A binder for this glutathione transferase from Branchiostoma faces a site of mixed chemistry. Aromatic and aliphatic side chains offer surface to bury, but among and around them lie acids, bases and exposed backbone groups, which give up their water at a cost unless they find a new partner.

The target sequence is: MPSIKYTYFDGRGLGEVNRVMLAAGGMKYEDVRLHESKWAGMKSATPMGELPLLEVDGTTICQSNSIARYIAREAGLAGKTSIDQAKVDMIMEGARSLFDKAAQIFILPEAEKAVRKKKLEEKEAPELLEYLNKLASGKGYFVGDQLTAADVALYVNYESVGSLTIALPSLDKYPNLKKVAENVKANPGIAKWLKERPVTTY

The starting design is a minibinder of 85 residues: MLTEEEKRRAFEEFYRYQLAFNRRLDELERELEKAKSKEEKERVEKKMERLFDRFKERAKRYAEKMGGNEKLLRFIFFSFLLRLR

All structures here are computed, and the effect of each swap is judged from a prediction of the interface, not from a measurement.

In the starting model, the binder's helix 3 lies across the target's Phe9, Phe99, Phe106, Leu164 and Tyr202. Helix 2 meets the more polar target stretch from His35 to Lys38, and helix 1 reaches the target's Ala40 and Glu110.

Trial 1 makes the swap S79I in helix 3, where the serine rests against the target's Phe106. The design ranks about the same as the start, and the swap is not kept. Isoleucine touches the same ring. Elsewhere the binder's Phe78 gains the target's Leu14, while contacts with the target's His35, Leu164 and Phe106 are lost, so any benefit of a greasier side chain may be offset.

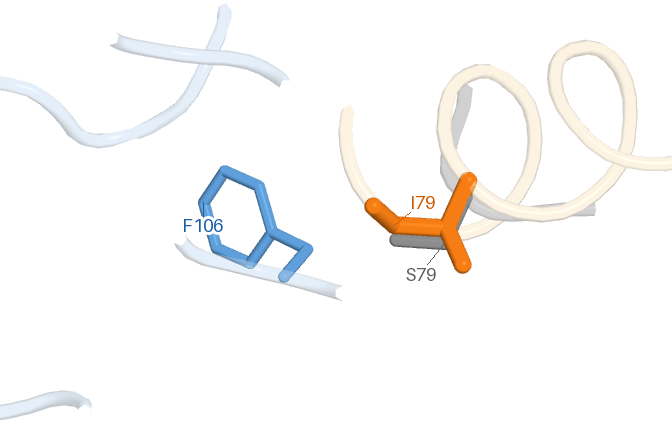
S79I beside the target's Phe106, with the old side chain in gray, the new one in orange and the target in blue. Dashes in these pictures mark polar contacts in a single prediction; the text follows the consensus of the predictions, so the two can differ.

Trial 2 tries F11M in helix 1, replacing a ring that lies against the target's Glu110. Predicted binding is essentially unchanged, and the starting design stays. Methionine only grazes Glu110, and the binder's Leu73 loses the target's Thr201. Neither contact appears to be worth much.

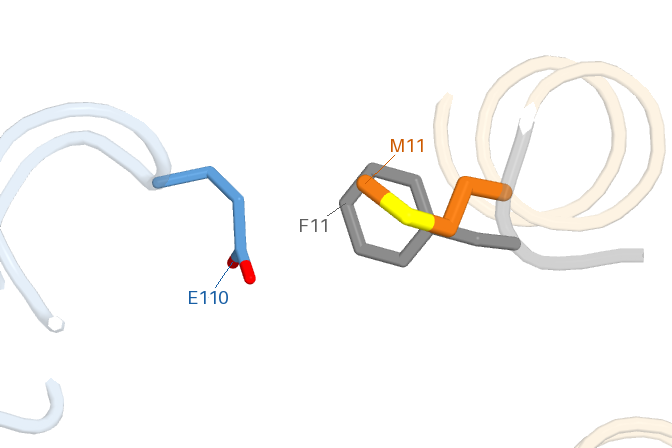
F11M and the target's Glu110.

Trial 3 combines F52S/L72H/F78I/L84I. The binder's Phe52 covers the target's Glu36 and Ser37, Leu72 brushes Thr165, and Phe78 sits among Phe99, Ala103, Phe106 and Leu164. The binder's Leu84 touches the target's Phe9 and Glu36, and its backbone hydrogen-bonds to Trp39. The set is strongly disfavored by the calculation and is dropped. The binder can no longer be placed reliably, so there are no new contacts to read. Losing two aromatic rings is a plausible cause, but no single swap can be blamed.

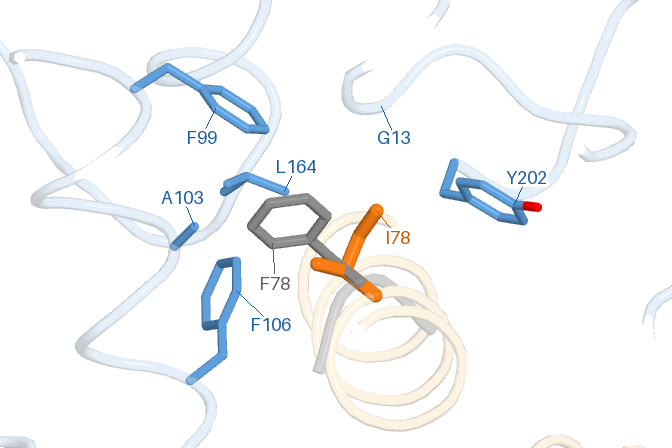
F78I among the target's Phe99, Ala103, Phe106, Leu164 and Tyr202.

Trial 4 introduces L81M in helix 3, where leucine contacts the target's Phe9 and Tyr202. The calculation has no clear preference, so leucine remains. Methionine meets the same rings, which suggests that one flexible nonpolar side chain serves about as well as another here.

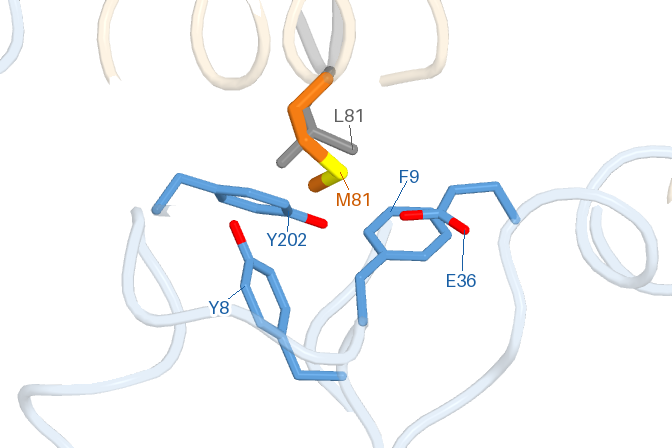
L81M near the target's Tyr8, Phe9, Glu36 and Tyr202.

Trial 5 changes neighbors in helix 3 with F78V/S79F. Phe78 occupies the hydrophobic patch around the target's Phe99, and Ser79 touches the target's Phe106. The result ranks level with the start and is not carried forward. Valine hardly reaches the patch, while the new Phe79 contacts the target's Phe106 and Ile107, and the binder's Phe75 picks up the target's Leu164. Burial gained at one position may make up for burial lost at the other.

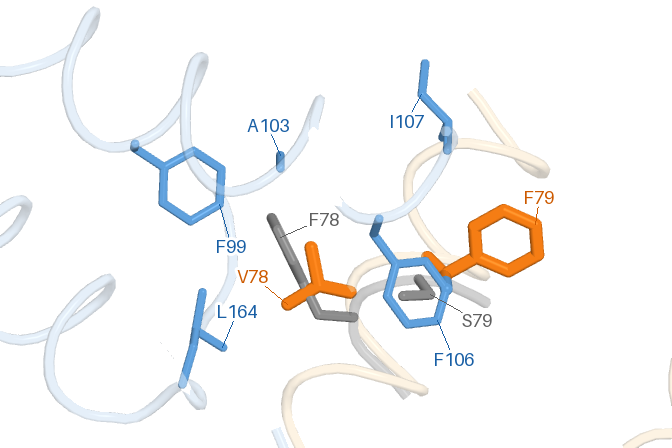
F78V/S79F with the target's Phe99, Ala103, Phe106, Ile107 and Leu164.

Trial 6 applies E49V/F52T to helix 2, where Glu49 lies against the target's His35 and Phe52 against its Glu36 and Ser37. Predicted binding is weaker, and both swaps are discarded. The modelled placement is too uncertain to show contacts. Both new residues are small and beta-branched, so they may cover less of the target and also suit the helix less well.

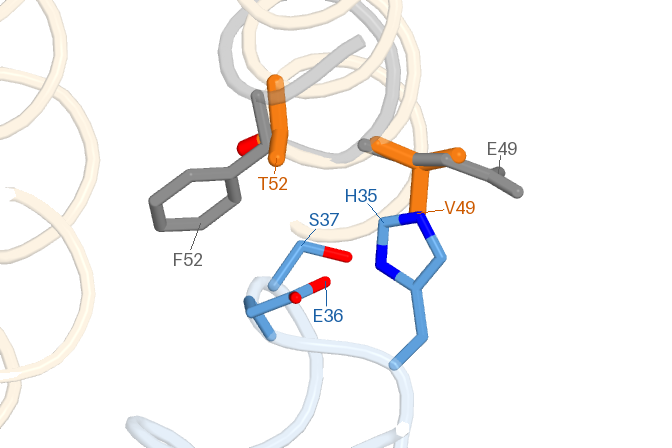
E49V/F52T opposite the target's His35, Glu36 and Ser37.

Trial 7 brings together M48H/F52R/K56H/L84Q. Met48 touches the target's Ser37, Phe52 its Glu36 and Ser37, and Leu84 its Phe9, Glu36 and Trp39, while Lys56 forms a salt bridge with Glu36. The design ranks far worse and is set aside. No dependable arrangement of the complex emerges. The cost may come from making three nonpolar side chains polar while removing a charge partner for Glu36, though these effects cannot be separated.

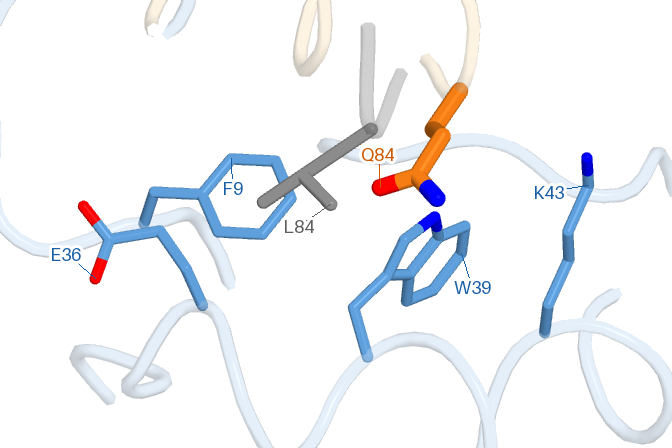
L84Q with the target's Phe9, Glu36, Trp39 and Lys43.

Trial 8 tests L81K, again replacing the leucine next to the target's Phe9 and Tyr202. Predicted binding is stronger, and this becomes the best design so far. Lysine keeps both ring contacts and adds a salt bridge to the target's Glu36. Its hydrocarbon stem apparently stands in for leucine while its charged tip reaches the acid. Since methionine made no difference, the polar interaction is the likely source of the gain.

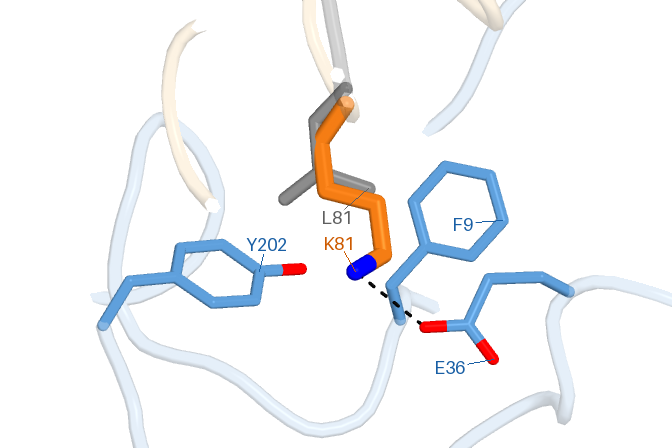
L81K with the target's Phe9, Glu36 and Tyr202.

Trial 9 adds F75L to the Lys81 design, at a helix 3 position touching the target's Phe106 and Thr165. The swap is predicted to destabilize the complex, and Phe75 stays. Leucine reaches the same residues, but the binder's Ser79 loses Phe106 and its Arg85 comes near the target's like-charged Arg96. A new hydrogen bond from Lys81 to the target's Tyr202 does not make up the difference. The penalty may reflect these surrounding shifts more than a need for the ring itself.

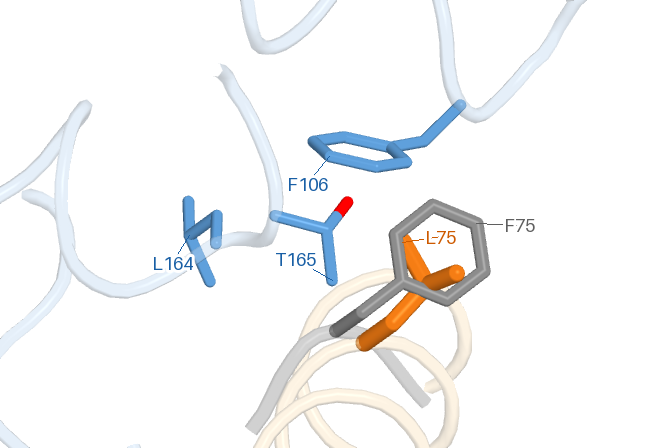
F75L beside the target's Phe106, Leu164 and Thr165.

Trial 10 pairs L32E/L72K. Leu32 in helix 1 rests on the target's Ala40, and Leu72 in helix 3 has only a glancing contact with its Thr165. Predicted binding is much weaker, so neither swap is retained. The binder's position becomes uncertain, leaving no contacts to explain the result. A carboxylate may be poorly accommodated against alanine, or the new charges may disturb the binder's own helical bundle.

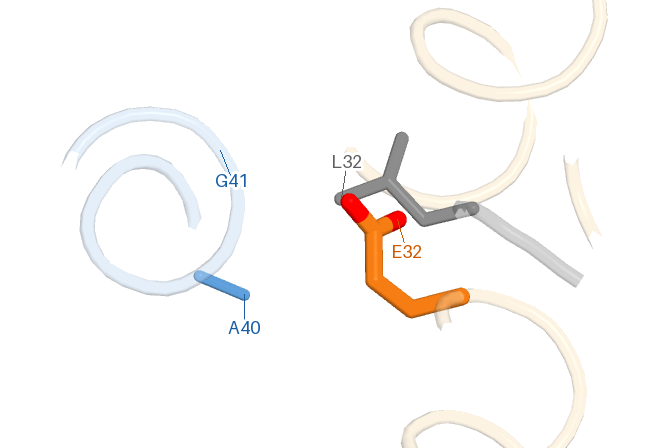
L32E next to the target's Ala40 and Gly41.

Trial 11 makes M48G/K56R/K81Y/L82V. Met48 contacts the target's Ser37, both lysines pair with its Glu36, Lys81 also meets its Phe9 and Tyr202, and Leu82 lies against its Ala103, Phe106 and Ile107. The calculation heavily disfavors the combination, and the Lys81 design stands. Again the complex cannot be modelled with confidence. Glycine could loosen helix 2 and tyrosine cannot keep the salt bridge, but either explanation is conjecture.

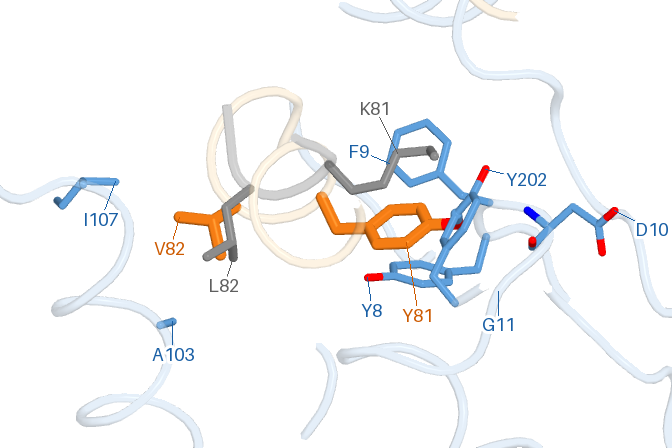
K81Y/L82V with target residues including Phe9, Ala103, Ile107 and Tyr202.

Trial 12 introduces R74N/F75A in helix 3. Arg74 touches the target's Ser163, Thr201 and Tyr202 and sits close to its Arg12, while Phe75 contacts its Phe106 and Thr165. The design ranks far better, and both swaps join Lys81 in the best design so far. Asn74 hydrogen-bonds to the backbone of Ser163 and Tyr202, and Ala75 still touches Phe106 and Thr165, although nearby binder residues lose some contact with Phe106 and Tyr202. Trading repulsion between arginines for backbone hydrogen bonds is a likely explanation. Alanine may also help the helix settle, and the trial does not divide the credit.

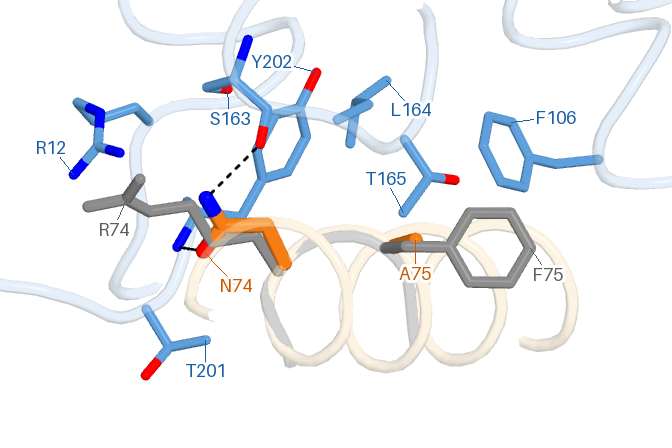
R74N/F75A with target residues including Arg12, Phe106, Ser163, Thr165 and Tyr202.

Trial 13 tries N74G, at the asparagine bonded to the backbone of the target's Ser163 and Tyr202. The swap is predicted to destabilize the complex greatly, and Asn74 is kept. Glycine makes only faint contact with the target, and renewed contacts from the binder's Phe77 and Lys81 to Tyr202 do not compensate. Glycine avoids the repulsion from the target's Arg12 just as asparagine does, so asparagine seems to contribute something of its own, probably its hydrogen bonds. Glycine's flexibility may add to the loss.

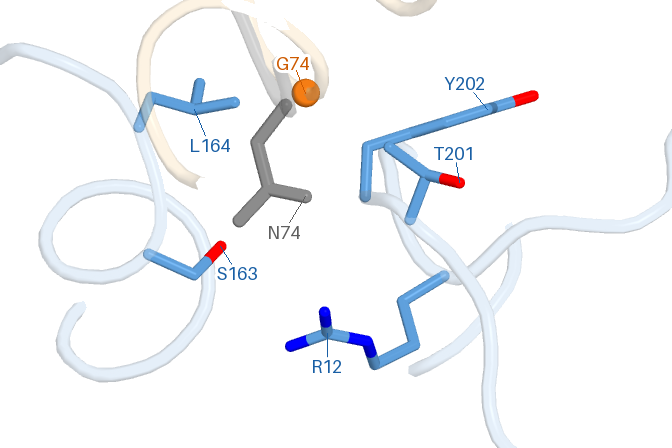
N74G with the target's Arg12, Ser163, Leu164, Thr201 and Tyr202.

Trial 14 combines Y15K/L32F/F80M/K81H. In helix 1, Tyr15 has no consistent target contact and Leu32 touches the target's Ala40. In helix 3, Phe80 lies against the target's Glu36, and Lys81 pairs with that acid while touching the target's Phe9. The set is favored by the calculation, and all four swaps pass into the best design so far. Lys15 forms a salt bridge with the target's Glu110, though near its Lys113, and Phe32 spans its Ala40 and Gly41. Met80 stays on Glu36, while His81 keeps Phe9 and hydrogen-bonds to Glu36 and the target's Tyr202. The binder's Asn74 loses its bond to Tyr202 but keeps the one to the target's Ser163. The new polar pairings and broader coverage could each help, but none is isolated.

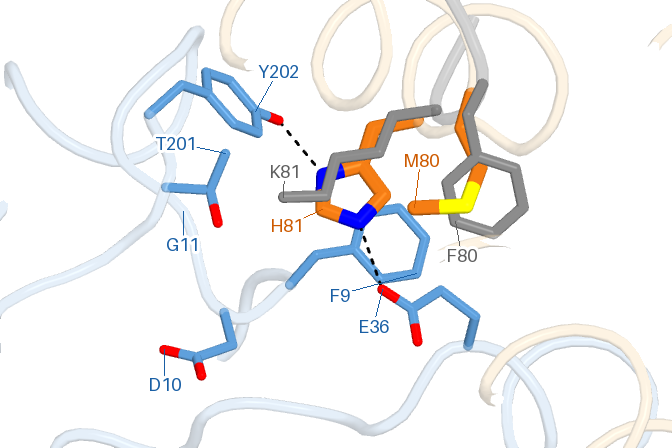
F80M/K81H with target residues including Phe9, Glu36, Thr201 and Tyr202.

Trial 15 makes E45Y/M80Y. Glu45 in helix 2 forms a salt bridge with the target's Lys38, and Met80 touches its Glu36. Predicted binding is far weaker, and the pair is rejected. Tyr45 lies against the target's Ser37, Lys38 and Gly41 without the charge pairing, Tyr80 still meets Glu36, and the binder's Phe32 loses the target's Ala40. The missing salt bridge is a plausible cause, as is crowding by the new rings, and contacts gained along helix 3 do not rescue the design.

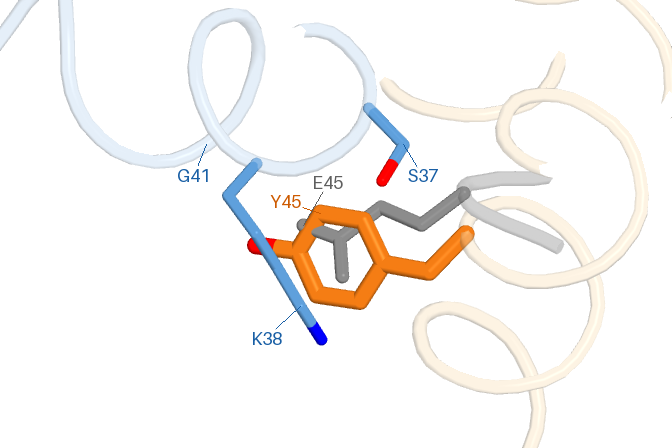
E45Y beside the target's Ser37, Lys38 and Gly41.

Trial 16 tests F78M, where the ring now contacts the target's Phe99, Ala103, Phe106, Leu164 and Tyr202. The ranking hardly moves, and Phe78 remains. Methionine reaches all of these except Ala103, and the binder's Arg85 gains contact with the target's Phe9. The patch appears to accept nonpolar bulk without requiring an aromatic ring.

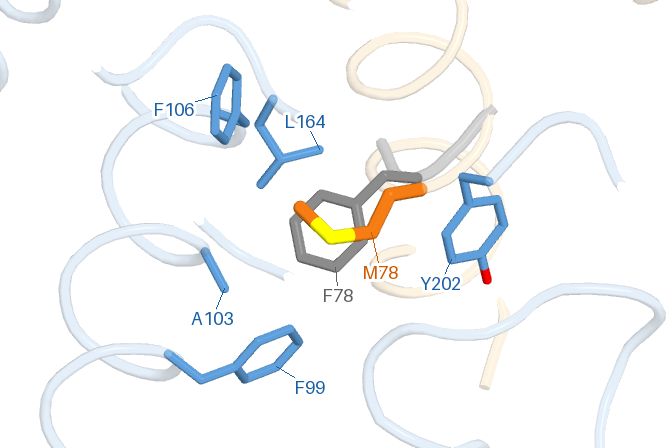
F78M among the target's Phe99, Ala103, Phe106, Leu164 and Tyr202.

The best design overall comes from trial 14 and carries Y15K/L32F/R74N/F75A/F80M/L81H relative to the start. It ranks far better than the starting design, and its interface is predicted with confidence.

Its sequence is: MLTEEEKRRAFEEFKRYQLAFNRRLDELEREFEKAKSKEEKERVEKKMERLFDRFKERAKRYAEKMGGNEKLLNAIFFSMHLRLR

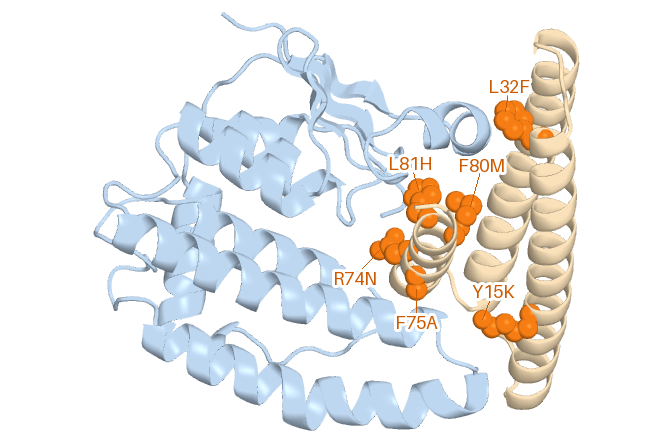
The whole final complex, with the target in pale blue, the binder in pale orange and the side chains that differ from the start as orange spheres.

For this target, the predictions favor a helix 3 that combines nonpolar coverage with well-placed polar groups. The clearest case is binder position 74, where asparagine bonds to the target's backbone at Ser163. Glycine is strongly disfavored there, and arginine brings a like charge close to the target's Arg12. Alanine at 75 suits the Asn74 design, whereas leucine is disfavored in the Arg74 design. Position 81 does best with a side chain that lies against the target's Phe9 and offers a polar partner to its Glu36, as lysine does alone and histidine does within a larger set. Phenylalanine or methionine at 78 covers the hydrophobic patch, and extra bulk at 79 brings no evident gain.

On the other helices, the predictions favor keeping the binder's Glu45 and Lys56 opposite the target's Lys38 and Glu36, and they accommodate Lys15 opposite its Glu110. They also favor retaining sizeable nonpolar residues at binder positions 32, 48 and 52, along with the leucines at 72, 82 and 84 in helix 3. That evidence comes from combined swaps and is less certain for any one position, but designs that shrink these residues, make them polar or give up the helix 2 salt bridges consistently rank worse.